A nanobody against a fungal Arf-GAP domain

A patch of nonpolar side chains interspersed with histidines and charged residues posed a chemical problem: how to cover the greasy surface without stranding a polar group away from water. The patch belonged to an Arf-GAP domain-containing protein from a fungus of uncertain classification. All structures and binding outcomes here came from computation, not from experiment.

The target sequence, possibly a single domain, was: MSERQSKSVQDRHERMLNEIVKQPGNEHCADCGSKNPRWASYSLGVFLCIRCAGIHRKMGTHISKVKSITMDQWTSEQIEVSSAK

The starting nanobody was: QVQLVESGGGLVQPRGSLRLSCAASGFTSSILAVSWYRQAPGKEREMVSTILLRIRYTNYSDSVKGRFTISRDNAKNTVYLHMNSLKPEDTAVYYCNAYTETESPWGQGTQVTVSS

Co-folded model of the target and the binder:
Amino acid sequence: MSERQSKSVQDRHERMLNEIVKQPGNEHCADCGSKNPRWASYSLGVFLCIRCAGIHRKMGTHISKVKSITMDQWTSEQIEVSSAK
Amino acid sequence: QVQLVESGGGLVQPRGSLRLSCAASGFTSSILAVSWYRQAPGKEREMVSTILLRIRYTNYSDSVKGRFTISRDNAKNTVYLHMNSLKPEDTAVYYCNAYTETESPWGQGTQVTVSS
């Protein structure tokens, strides 16, 4: 009966991220200012457009760890870092 | 296009200090991040420090943490690497590298030599 809780948690986390990105200050890429970012650095707690997320990947994970809001699974800790901003 | 020029290298005694400069010109408002790398003879180029200009975040390799500080002067379009407590192992050519949306230019490098 509780096996669907982890999937339910992941669905809830995605919905939370979609709400966080709509908040003032999150509607533009933290680097370049492009509207409607769909990526984030979960290590830095900022939202990014796909192009700047790509730049973050080139810099390396010791600087920035990026995930897609819609294509990757997030932990509660990662969401908390992103929501604090 | 962005151009970078490093300066401030030289010969210094162990435990001494140096400040390297990375002066940017061209479309400098497009720069999102600047990294310092170094390359010692016979070794691969390695990251030393990075600054994210709009996010206001800095990072350092383990080998330089606590000894080096990266900073910026927006008025001069310049990023600095303040190097303290220098060791012979820090001897290398130091390069700055900028990241923009379209390019990742490198400077030509500045030599730092720490005498043994």

Residues were numbered sequentially along each chain, not by an antibody scheme. Of the binder's three loops, CDR2 supplied most of the starting interface. Its T50, L52 and N59 lay along target M59, H62 and I63, while its R54, I55 and Y57 covered target A30, D31, L44 and V46. In CDR1, L32 also met target D31. In CDR3, Y99 rested on target I55 and M59, and E101 formed a salt bridge with target R51. Each round made swaps in the template, the best binder so far.

In round 1, A33->V + R54->M ranked far worse than the starting template. Binder A33, in CDR1, had only grazed target M59, whereas R54 had lain against target D31 and hydrogen-bonded to its backbone. Losing a positive, hydrogen-bonding side chain beside an aspartate may have hurt, but the variant had no reliable pose to inspect.

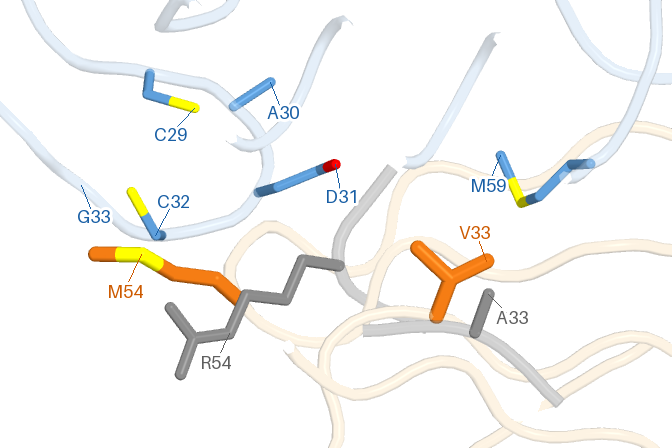
R54->M + A33->V are shown near target D31 and M59, with old side chains gray, new ones orange and target residues blue. Here and below, any dashes link polar atoms that lie close in one sampled model; the discussion ignores those that don't recur across predictions.

Round 2 tried A33->Y + T50->V, which scored below the template. Tyrosine added bulk where alanine had brushed target M59, and valine removed a hydroxyl beside target I63. Crowding was plausible, though the model could not place this binder with confidence.

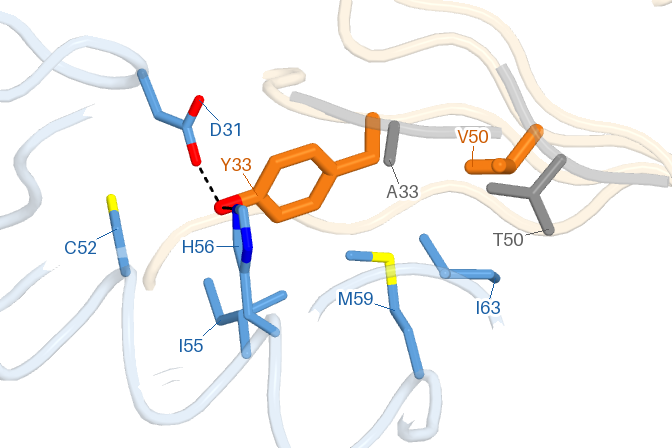
A33->Y + T50->V are shown with target H56, M59 and I63.

With R54->K + I55->Y, round 3 was predicted to bind worse. Lysine kept the charge near target D31 but lacked arginine's broad guanidinium group. Tyrosine put a large ring where isoleucine had fitted against target A30, D31 and V46. The pose was uncertain, and either swap could have been responsible.

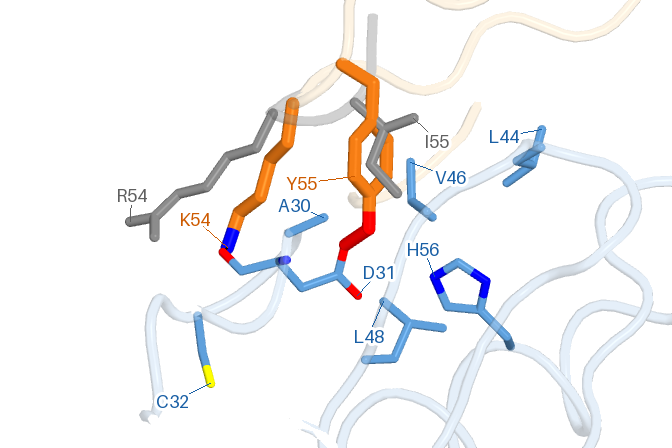
R54->K + I55->Y are shown with target A30, D31 and V46.

Round 4, L32->F + I55->G, was less likely to bind, by the model. Phenylalanine enlarged a residue touching target D31, while glycine deleted the side chain covering target A30 and V46. Lost nonpolar contact was a reasonable explanation, although no dependable pose emerged.

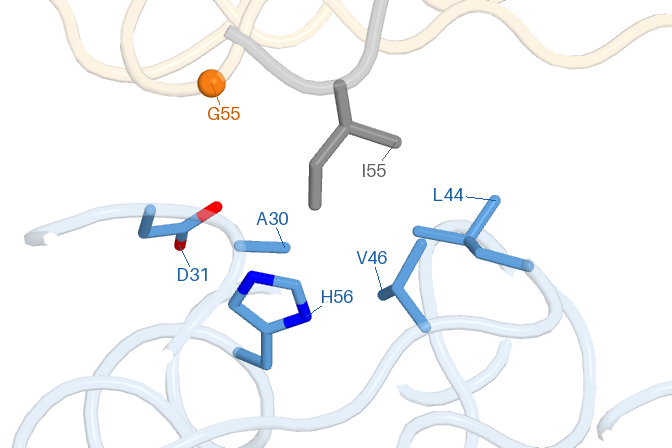
I55->G is shown with target A30, D31 and V46.

Round 5 brought L52->F + T100->S and ranked better. Binder L52 had touched target M59 and I63; phenylalanine kept both and also reached target L44 and H56. Elsewhere, binder A33 settled onto target M59, binder Y99 reached target I63, and binder Y37 gained a hydrogen bond to target H62. CDR3 position 100 only skimmed target I55 before and after, so the ring's wider coverage seemed the likelier cause. Both swaps entered the template.

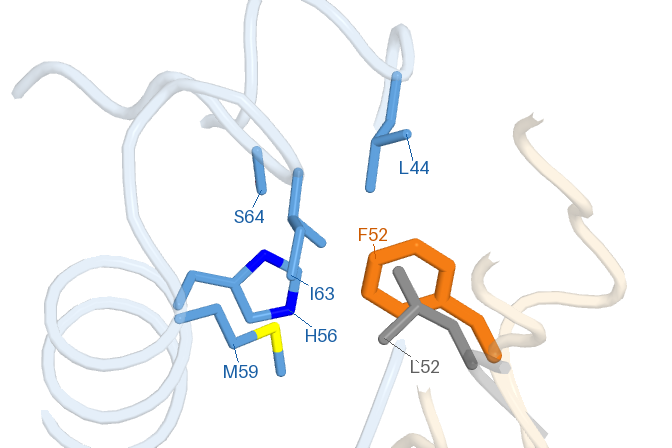
L52->F is shown with target L44, H56, M59 and I63.

In round 6, T50->I + I55->L scored below the new template. Binder position 50 still met target I63, but leucine at 55 lost target D31 while keeping A30 and V46. Framework M47 gained target I63, and binder A33 lost target M59. Since leucine and isoleucine differ only in branching, shape may have mattered as well as greasiness.

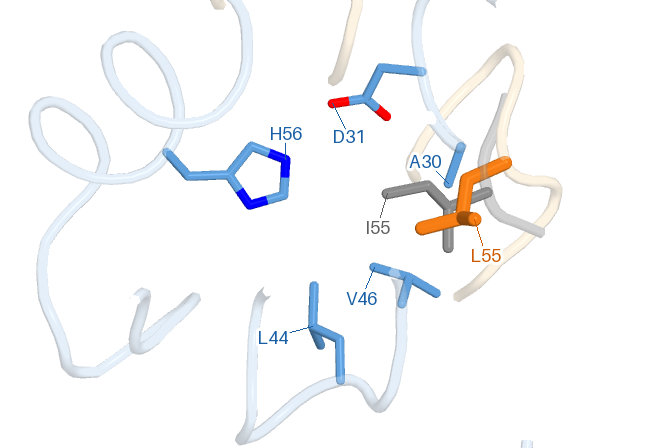
I55->L is shown with target A30, D31 and V46.

Round 7 paired S35->F + R54->Q and was predicted to bind far worse. A small CDR1 serine at the edge of target I63 became a bulky ring, and the positive charge beside target D31 disappeared. Without a trustworthy pose, crowding and charge loss could not be told apart.

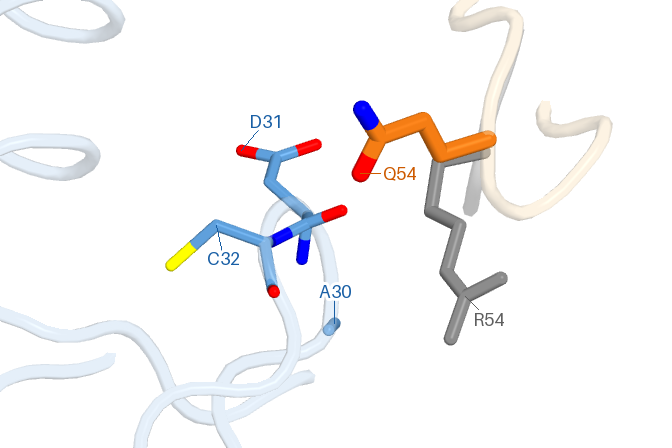
R54->Q is laid onto the earlier design's pose beside target A30, D31 and C32.

T50->Y + I55->N, in round 8, ranked far worse, and its placement was unresolved. Tyrosine may have been too large for threonine's spot against target I63, while asparagine offered a polar amide to the nonpolar target A30 and V46.

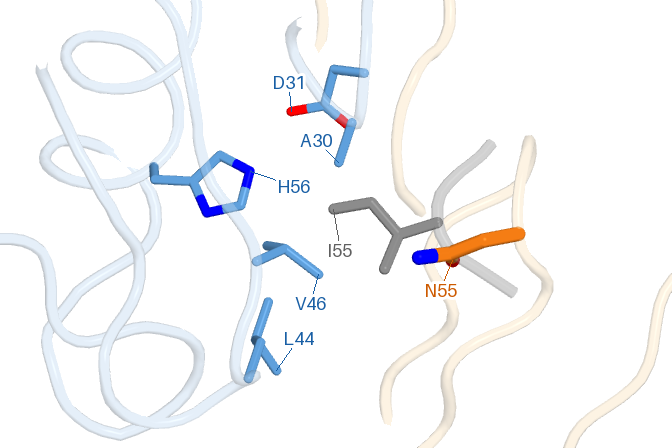
I55->N is laid onto the earlier design's pose beside target A30, D31 and V46.

Round 9 tested L32->I + Y99->K, which scored far below the template. Binder L32 had contacted target D31 and I55, and binder Y99 had covered target M59 and I63. No convincing pose resulted, but bringing a charge onto that nonpolar surface would probably be costly.

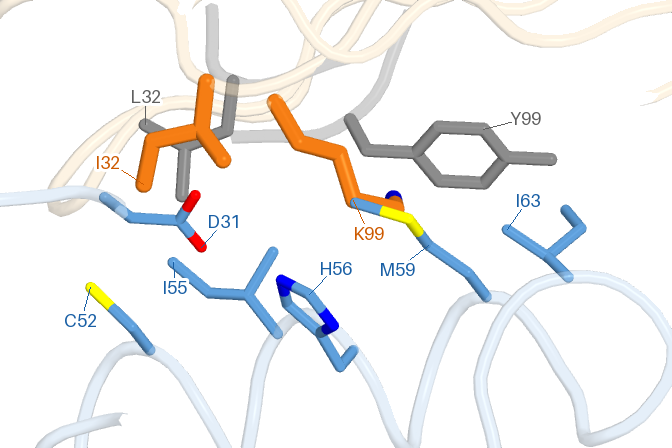
L32->I + Y99->K are shown with target D31, I55, M59 and I63.

Round 10, V34->M + Y99->H, ranked about level with the template, which was kept. CDR1 position 34 made no lasting target contact in either form. Histidine at 99 held target M59 and let go of I63, suggesting that a smaller ring could serve there.

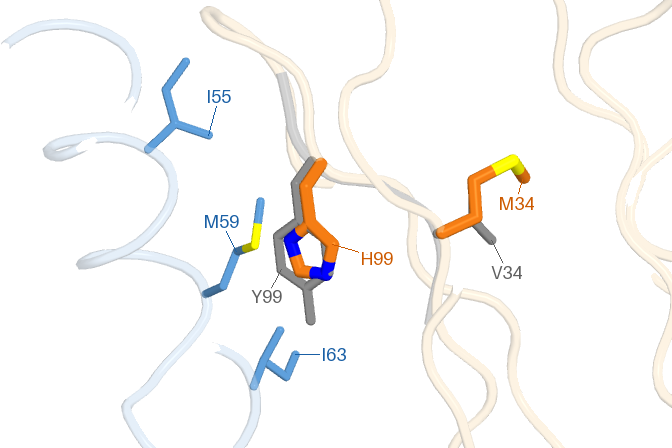
V34->M + Y99->H are shown with target I55, M59 and I63.

By the model, round 11's Y57->M + Y99->L was far less likely to bind. Two aromatic rings were removed, one from target L44 and the other from target M59 and I63. The complex could not be modelled reliably, but the result hinted that nonpolar character alone did not replace a flat ring at one or both positions.

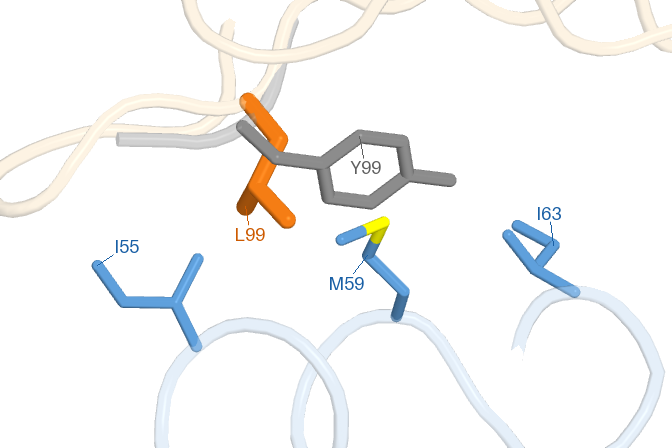
Y99->L is shown with target I55, M59 and I63.

Round 12 made Y57->E + Y99->R and ranked far worse. The same rings gave way to charged side chains, and no clear pose was found. Charges resist losing their water, which presumably made them poor partners for target L44 and M59.

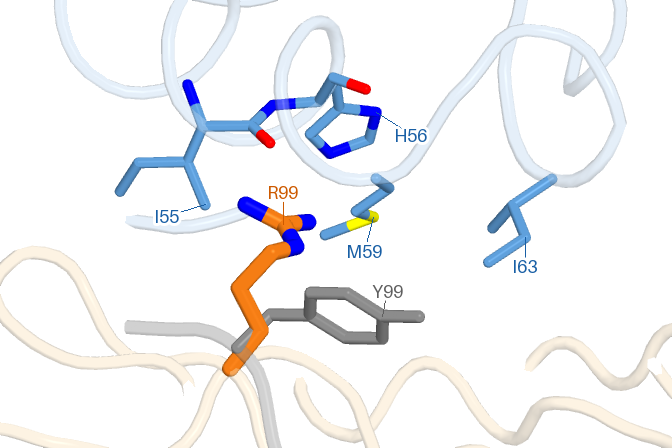
Y99->R is laid onto the earlier design's pose beside target I55, M59 and I63.

In round 13, F52->Q + R54->H was predicted to bind far worse. Glutamine replaced the ring spanning target L44, H56, M59 and I63, and a shorter, mostly neutral histidine replaced arginine at target D31. Either loss could have mattered; the pose was too doubtful to say.

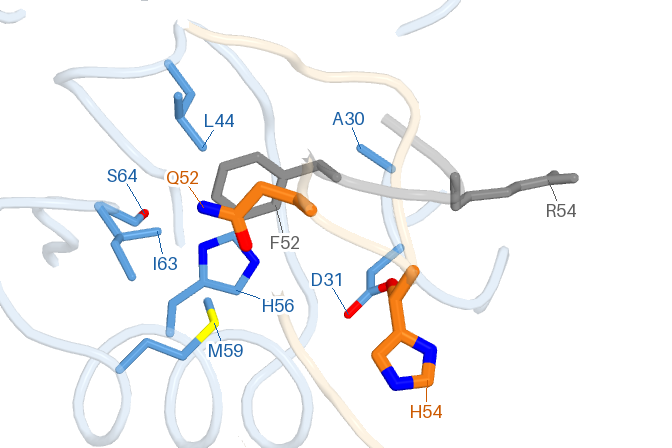
F52->Q + R54->H are shown with target D31, L44, H56, M59 and I63.

Round 14, N59->W + T102->S, scored above the template. Binder N59 had hydrogen-bonded to the backbone of target H62; tryptophan instead lay against both H62 and I63. Binder M47 gained target I63 as binder T50 and Y99 lost it, Y99 picked up target K58, and binder Y37 lost its hydrogen bond. CDR3 position 102 had no consistent contact either way, so the broad indole probably outweighed the lost bonds. Both swaps were carried forward.

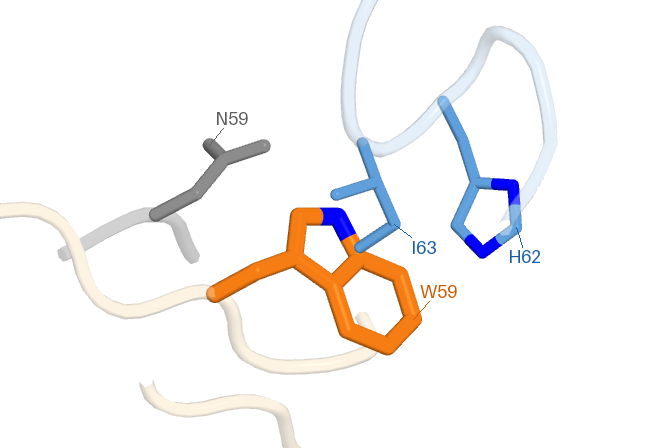
N59->W is shown with target H62 and I63.

R54->Q + W59->V ranked worse in round 15. Glutamine still touched target D31, but valine scarcely reached target L44, H62 and I63. Binder T50 regained target I63, and binder Y99 lost target K58. This fitted a need for a broad side chain at binder position 59, though the missing arginine may have contributed.

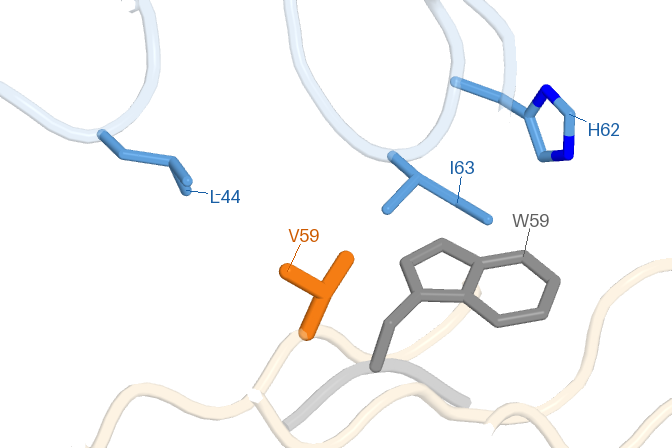
W59->V is shown with target L44, H62 and I63.

Round 16 combined L32->V + Y99->H and was more likely to bind, by the model. Valine kept target D31 and I55 but lost C52, histidine kept target M59 but lost K58, and binder T50 returned to target I63. These contacts did not readily explain the gain. Histidine had made little difference in round 10, but with another partner swap and template, so valine could not take sole credit. The pair joined the template.

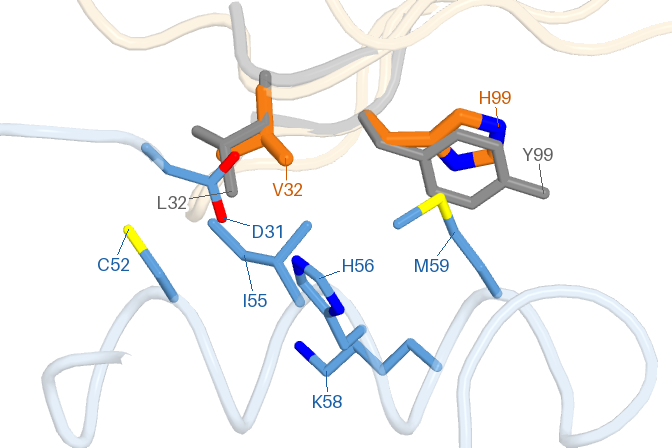
L32->V + Y99->H are shown with target D31, C52, I55, K58 and M59.

In round 17, V32->E + R54->N scored far below the template. Both positions kept their contacts, and asparagine even preserved the hydrogen bond that arginine made to the backbone of target D31. However, glutamate put a negative charge close to that aspartate just as the neighbouring positive charge was removed, making repulsion the likely explanation.

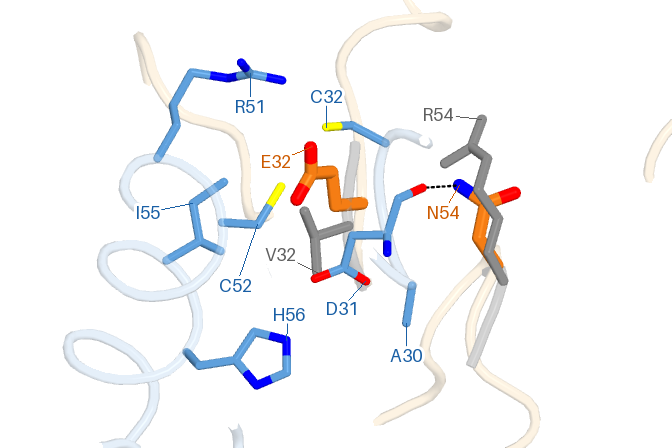
V32->E + R54->N are shown with target A30, D31 and I55.

The best design overall came from round 16 and carried L32->V + L52->F + N59->W + Y99->H + T100->S + T102->S. It ranked far better than the start, with moderate confidence in its predicted interface.

Its sequence was: QVQLVESGGGLVQPRGSLRLSCAASGFTSSIVAVSWYRQAPGKEREMVSTIFLRIRYTWYSDSVKGRFTISRDNAKNTVYLHMNSLKPEDTAVYYCNAHSESESPWGQGTQVTVSS

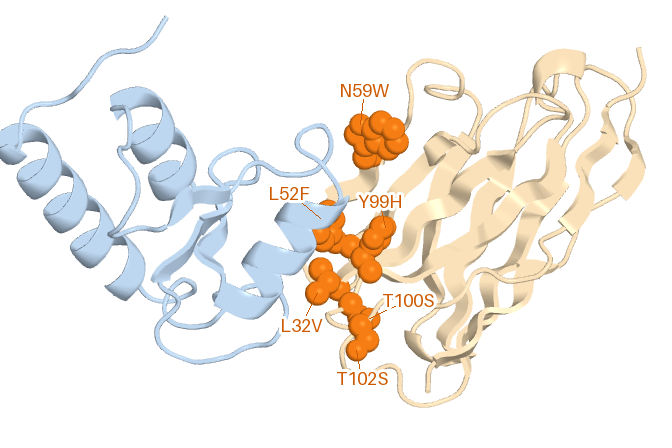
The final complex is shown with the target pale blue, the binder pale orange and side chains that differ from the start as orange spheres.

The predictions favored broad aromatic side chains in CDR2: F52 across target L44, H56, M59 and I63, W59 against target H62 and I63, and Y57 on target L44. Binder position 99 accepted either tyrosine or histidine over target M59. Around these rings they favored compact residues, with binder A33 at target M59, T50 at target I63, I55 at target A30 and V46, and an uncharged V32 beside target D31 and I55. Every variant lacking binder R54 ranked worse, consistent with a preference for arginine beside target D31. Binder M47 on target H62 and I63, and the salt bridge from binder E101 to target R51, completed the interface but were never varied.

Because swaps always came in pairs, each preference remained an inference. Taken together, the predictions argued against extra bulk at binder positions 33, 35 and 50, against giving up the rings at 52, 57, 59 and 99 or the isoleucine at 55, against charges on the nonpolar patch, and against an acidic side chain next to target D31.